# Side-chain recognition in a minibinder for ribonuclease VapC

The target is ribonuclease VapC from unclassified Betaproteobacteria.

Target sequence: MPISPRTLAATCASASVPGAIVDSGALVAWFNRRDRHHARVRAYLDGFRGELVTTWPVLVETVHLLPTRLGVAFLQWVNAGGVTIHEMPPDSIATIATLVAKYADNAMDVTDASLLWLADRSGVSDMITIDDAHFAAYRTPGGKALRNLI

Starting binder sequence: MSQSEKMWIYRKLVAAVMDLLQSDEPLTQEEIDAAIAALEELKGILDEPSFEAAREFINTLISEFEKLR

Structure prediction before any mutation:
Amino acid sequence: MPISPRTLAATCASASVPGAIVDSGALVAWFNRRDRHHARVRAYLDGFRGELVTTWPVLVETVHLLPTRLGVAFLQWVNAGGVTIHEMPPDSIATIATLVAKYADNAMDVTDASLLWLADRSGVSDMITIDDAHFAAYRTPGGKALRNLI
Amino acid sequence: MSQSEKMWIYRKLVAAVMDLLQSDEPLTQEEIDAAIAALEELKGILDEPSFEAAREFINTLISEFEKLR
């Protein structure tokens, strides 16, 4: 089923839909009704038909930021396929170290670096984040920018 | 129905029921019954073996609503 990539608005009806990388802020906002960005994230994700992908550091950070009861529900949802966790092999550590060092002035953490690694490894450059300004300065190891869909 | 369409419906319904479970006001019996019915319908849509974990999570959500009856 080959279908050409399109803009986000055009891909909502596609049978072969592109994926998007989701960060912890978006997942927290999605799962916690009381988060100030809840309505924004829900408005977008209710129509999003693509695969959601992320990394284990994002999973850990999301659980840390959620109230315990919501964190358990979030883990159960991830286990049930709500978002795909892309495995990070040990050799990704060198890439993480390089990215954190490169973006030290931006205070990039391992979680942010893991998403740049994922974008580079997967070829997915579409992202779902509530913090557009935070990611706007970052480039993948291959030199690509991430495009925020919300 | 494709796998991606099933996953989209799954994510959308889970988000909606998680909102209901976080409501400041007590849910009406009509809201509880509607949520259980929608979750049961979704479970029927997710009928392939690859959705076993999703069906188990849906059963957990149904149980949460049944406690509110």

All structures and binding outcomes here are computational predictions, not measurements.

## Variant 1: V14T and K67A

The binder's V14, in helix 1, lies against target W77, while K67, in helix 3, makes no lasting contact. According to the model, the two edits together likely enhance binding, and this variant becomes the parent sequence. T14 hydrogen-bonds to W77, and binder Y10 gains a hydrogen bond to that residue's backbone and contacts with target A80 and G82. A67 stays clear of the target, so threonine is the more plausible cause, though neither edit is tested alone.

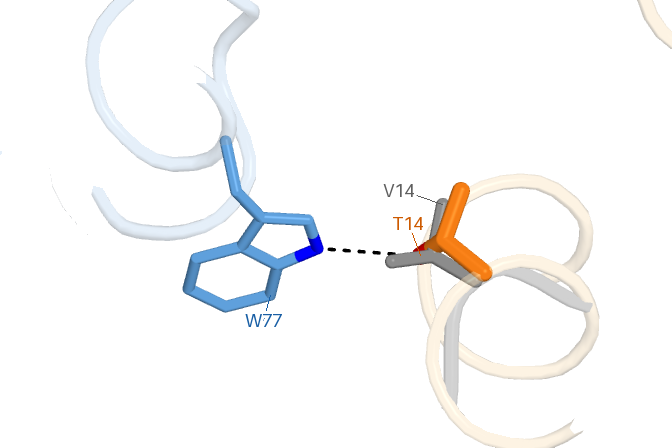
V14T beside target W77, with the old side chain gray, the new one orange and target residues blue. Each close-up shows one of several predicted models, with close polar atoms joined by dashes; the discussion ignores those that don't recur across predictions.

## Variant 2: S4N

Binder S4, early in helix 1, has no persistent partner on the target. The predicted verdict on S4N is neutral, and the parent sequence stands. Asparagine reaches target V17, but a polar amide probably gains little from meeting a hydrocarbon side chain.

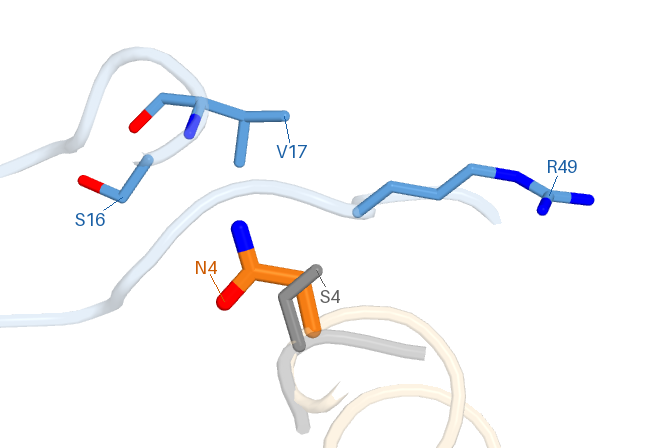
S4N with target S16, V17 and R49.

## Variant 3: W8M and R11H

In helix 1, binder W8 hydrogen-bonds to the backbone of target D46 and rests against R49. Binder R11 contacts target W30, L52, W77 and G82 and hydrogen-bonds to the backbones of F48 and G50. The binder bearing both edits is predicted to engage the target far less tightly than the parent sequence, which is retained.

M8 touches target G47 and R49 but loses its hydrogen bond. H11 keeps arginine's packing partners, yet bonds only to the G82 backbone, and binder M7 and Y10 lose contacts. Histidine's shorter reach may be responsible, although the two edits cannot be separated.

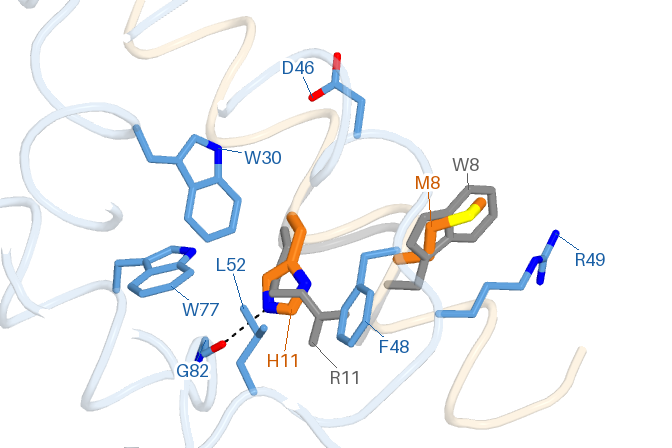
R11H and W8M with target W30, D46, F48, R49, L52, W77 and G82.

## Variant 4: Y10F

Binder Y10, in helix 1, contacts target W77, A80 and G82 and hydrogen-bonds to the W77 backbone. With Y10F, the modelled complex seems more tightly bound, and the edit joins the parent sequence. F10 keeps only the packing against W77 and A80, while binder T14 loses its hydrogen bond and A53 leaves target A80. The lost contacts do not explain the gain, but this largely nonpolar patch may prefer a ring with no hydroxyl to strip of water.

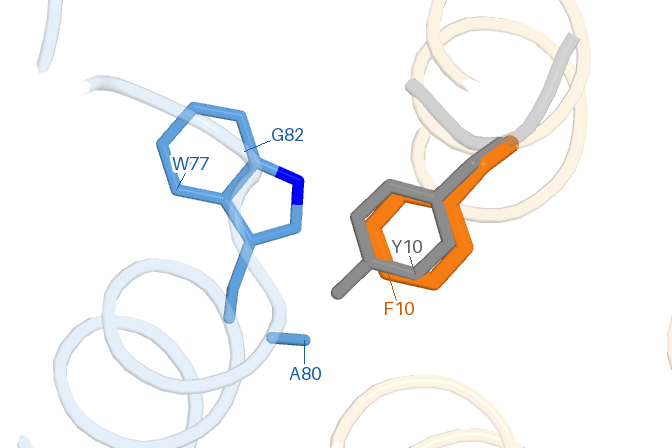
Y10F with target W77, A80 and G82.

## Variant 5: K12E and Q22N

In helix 1, binder K12 lies against target D46. Binder Q22 hydrogen-bonds to the backbones of target F31 and R33, contacts R33 and L70, and bonds through its own backbone to R34. Predicted affinity for the pair is severely compromised, so both edits are discarded.

E12 bonds to the target G47 backbone but brings a negative charge close to D46. N22, one methylene shorter than glutamine, trades its whole network for a hydrogen bond to target R69. Repulsion, lost reach or both could account for the drop.

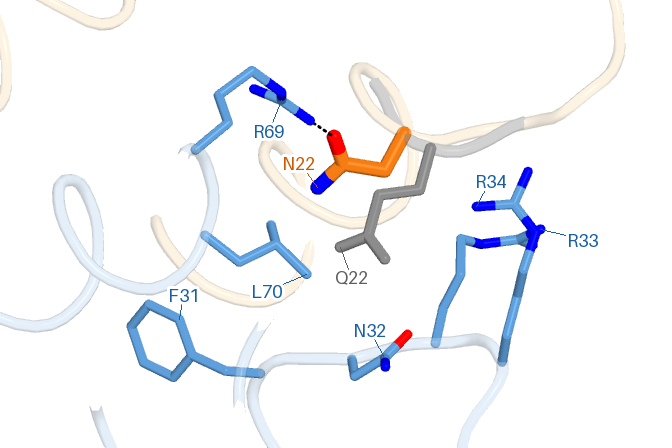
Q22N with target F31, N32, R33, R34, R69 and L70.

## Variant 6: R11W

Binder R11 sits among target W30, L52, W77 and G82, bonding to the F48 and G50 backbones. R11W is expected to lower affinity sharply and is not adopted. Tryptophan loses W30 and both hydrogen bonds, instead touching F48 and bonding to the G82 backbone. New contacts from binder E5 and W8 to target C12, and from W8 to target L8, do not compensate. As with histidine, a rigid ring seems a poor substitute for a long, flexible chain with a charged, hydrogen-donating tip.

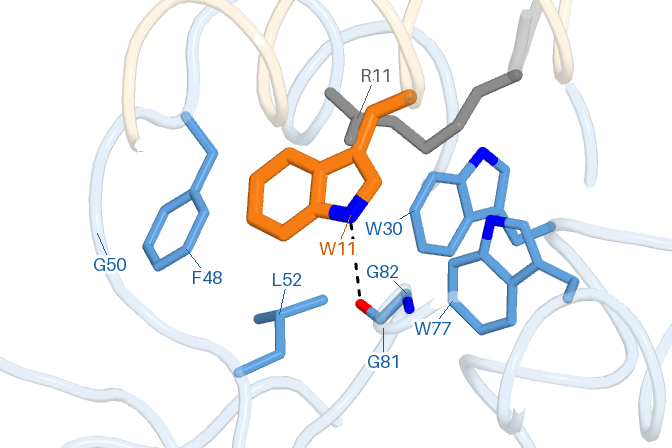
R11W with target W30, F48, G50, L52, W77, G81 and G82.

## Variant 7: A53D

Binder A53, in helix 3, now touches target N79. The model suggests that A53D has little effect on binding, and alanine stays. Aspartate keeps the same contact, probably leaving its charge exposed to water.

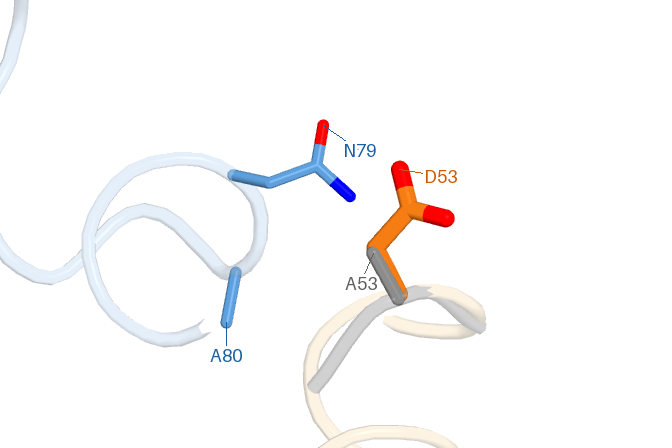
A53D with target N79 and A80.

## Variant 8: K12R

Binder K12 rests against the acidic target residue D46. The computed verdict on K12R is neutral, leaving the parent sequence unchanged. Arginine only grazes target R42 and D46, which suggests that close packing here contributes little.

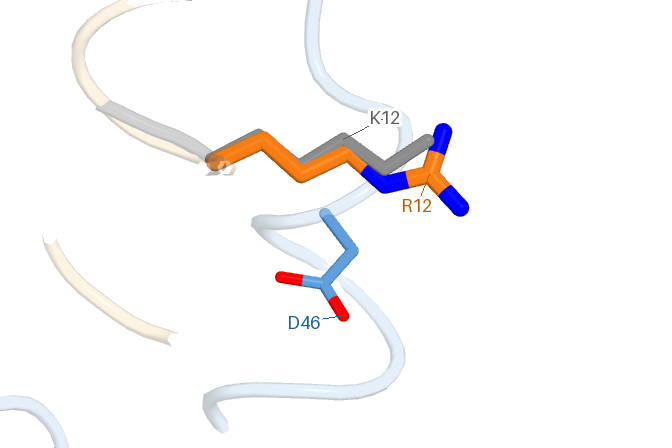
K12R with target D46.

## Variant 9: W8Q and D24Q

Binder W8 contacts target R49 and the D46 backbone, while D24, in the loop after helix 1, forms a salt bridge with target R34. The binder bearing both edits is predicted to hold about as tightly as the parent sequence, which remains in place.

Q8 preserves the D46 hydrogen bond and lies along target G47, F48 and R49, and Q24 touches R34 without a salt bridge. Binder R11 switches its hydrogen bonds from target F48 and G50 to G82. Arginine's exact partners thus appear flexible, and neither the W8 ring nor the D24 charge seems essential.

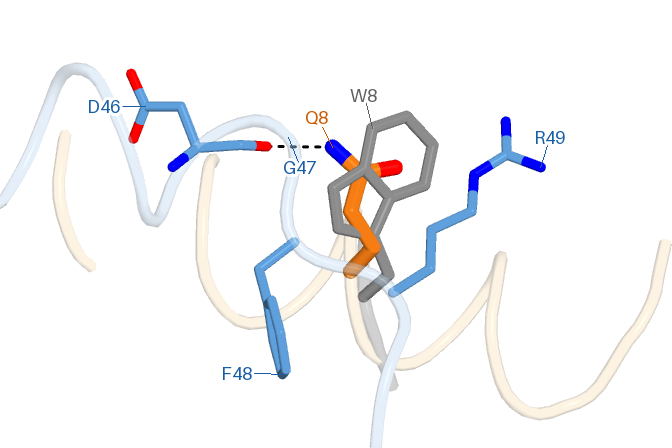
W8Q with target D46, G47, F48 and R49.

## Variant 10: W8Q and Q22S

Binder W8 bonds to the target D46 backbone, and Q22 to the F31 and R33 backbones. With these edits, the predicted complex is far more loosely bound, and neither is kept. Q8 makes the same contacts as in variant 9, which points toward serine as the cause. S22 touches target L70 and bonds through its backbone to R69, but seems too short to reach F31 and R33. Binder D19 also loses its bond to R33.

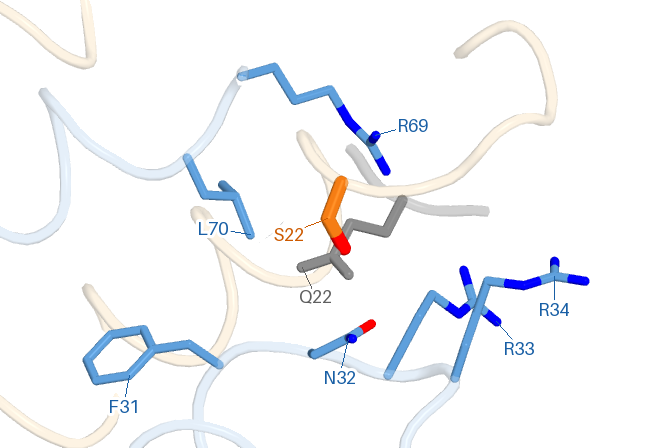
Q22S with target F31, N32, R33, R34, R69 and L70.

## Variant 11: M18L and A53D

Binder M18, in helix 1, meets target F31, and A53 meets target N79. Predicted affinity is essentially unaltered, so the parent sequence continues. Both contacts survive, and leucine apparently offers the F31 ring as suitable a nonpolar surface as methionine does.

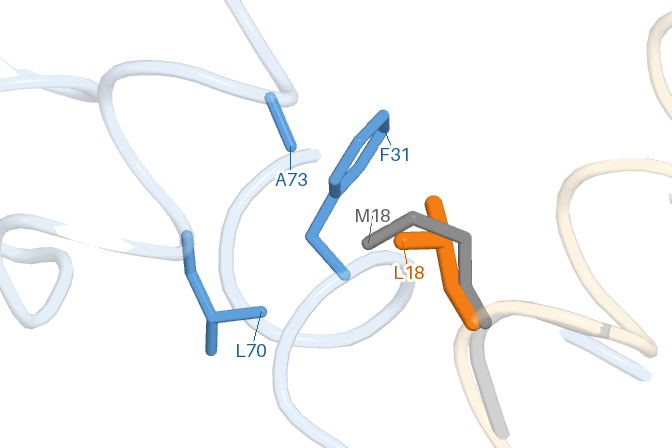
M18L with target F31, L70 and A73.

## Variant 12: D19N

Binder D19, in helix 1, forms a salt bridge with target R42, a hydrogen bond to H38 and a bond from its backbone to R33. D19N is expected to lower affinity and is set aside. Asparagine keeps both hydrogen bonds but loses the salt bridge, and binder A15 also parts from R42. Since the two side chains are nearly the same shape, the negative charge is probably what matters.

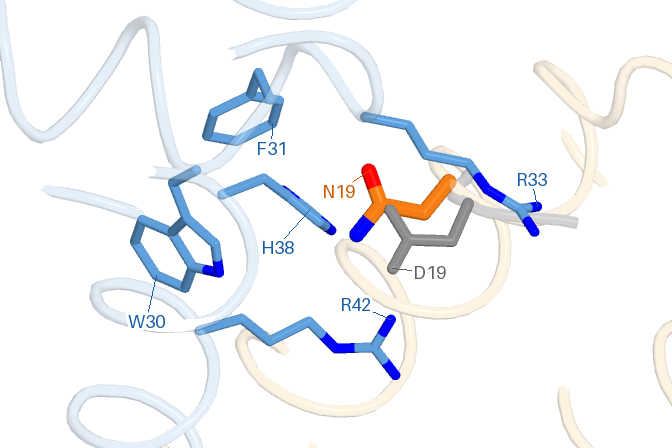
D19N with target W30, F31, R33, H38 and R42.

## Variant 13: A16L and Q22E

Binder A16, in helix 1, only brushes target R42, while Q22 bonds to the target F31 and R33 backbones. By the model's account, the pair likely diminishes binding, and it is not carried forward.

L16 remains marginal. E22 keeps the contacts with target R33, R34 and L70 and adds a salt bridge to R69, but loses the bonds to the F31 and R33 backbones. Glutamate has glutamine's length but cannot donate hydrogen bonds, which may explain a loss milder than in the asparagine and serine variants.

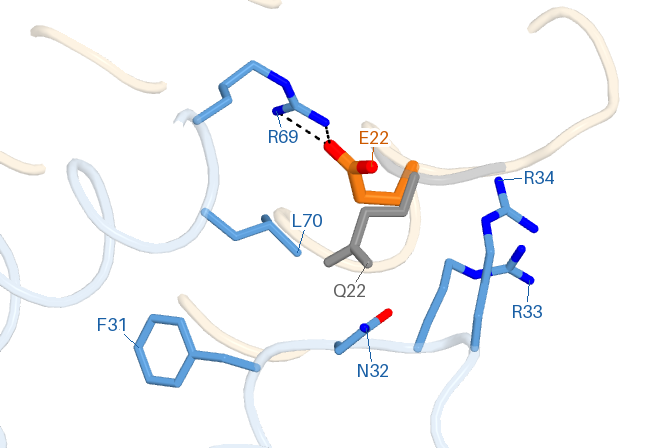
Q22E with target F31, N32, R33, R34, R69 and L70.

## Variant 14: D19N and F57M

Binder D19 pairs with target R42, and F57, in helix 3, covers target A73, Q76 and W77. The predicted verdict is a large loss, and the parent sequence is kept. N19 again lacks the salt bridge, M57 loses A73, and binder M18 separates from target F31. The drop exceeds that for D19N alone, suggesting that the broad F57 ring supports the nonpolar interface better than methionine, at least in this background.

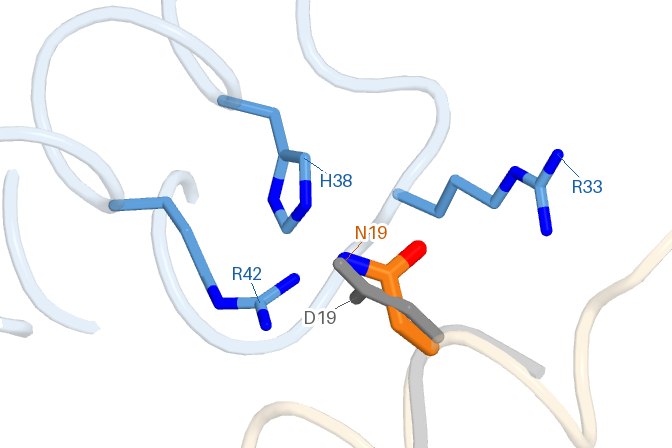
D19N with target R33, H38 and R42.

## Variant 15: E64D

Binder E64, in helix 3, forms a salt bridge with target R69. The binder bearing E64D is computed to engage the target about as tightly as the parent sequence, and glutamate stays. The shorter aspartate has no lasting contact, so the bridge probably adds little.

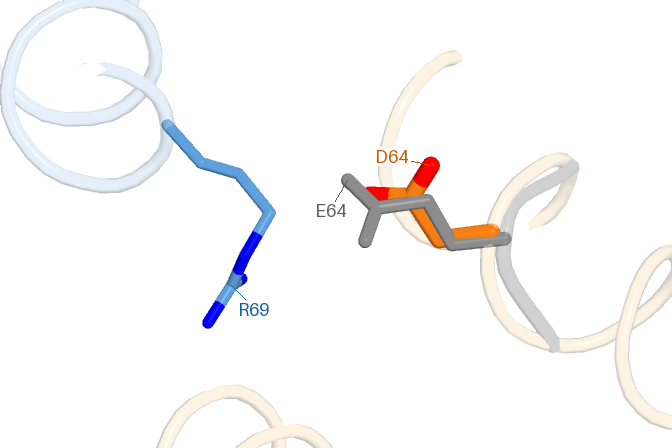
E64D with target R69.

## Variant 16: E64Q

Binder E64 again starts paired with target R69. With E64Q, the modelled complex seems about as tightly bound as before, and the edit is not adopted. Glutamine only skims R69. Removing the charge, like shortening the chain, is tolerated, perhaps because water competes effectively for this ion pair.

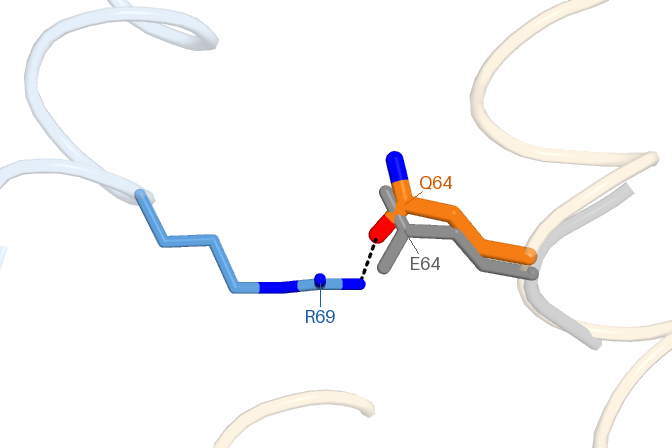
E64Q with target R69.

## The resulting binder

The best design is variant 4, carrying Y10F, V14T and K67A. It is predicted to bind far better than the starting sequence, with a confidently modelled interface.

Final binder sequence: MSQSEKMWIFRKLTAAVMDLLQSDEPLTQEEIDAAIAALEELKGILDEPSFEAAREFINTLISEFEALR

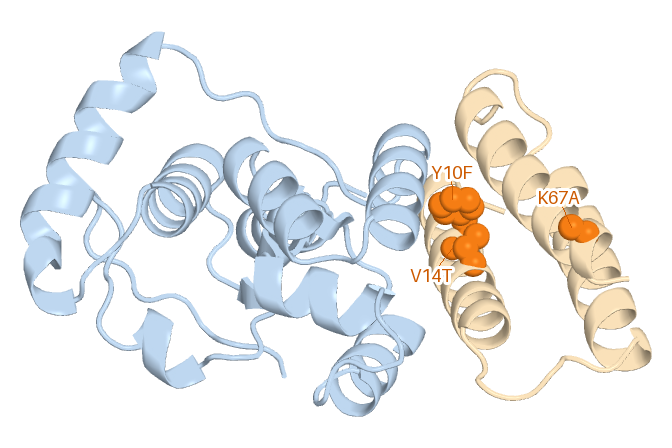
The final complex, with the target pale blue, the binder pale orange and side chains that differ from the start as orange spheres.

## What the target wants

The predictions favor an interface carried mainly by binder helix 1. Position 11 suits arginine, reaching among target W30, L52 and W77 to bond with backbone groups. Position 19 suits aspartate, opposite target R42. Position 22 appears to need glutamine's length and hydrogen-donating amide for the target F31 and R33 backbones, although it is never edited alone.

Around target W77, the predictions favor phenylalanine at binder position 10 and probably at 57. T14 and A67 are supported only as a pair. Binder position 18 accepts methionine or leucine, and positions 4, 8, 24, 53 and 64 tolerate some polar replacements.

The predictions disfavor rings at binder position 11, loss of charge at 19, and shorter or acidic residues at 22. An acid at 12, beside target D46, is also suspect.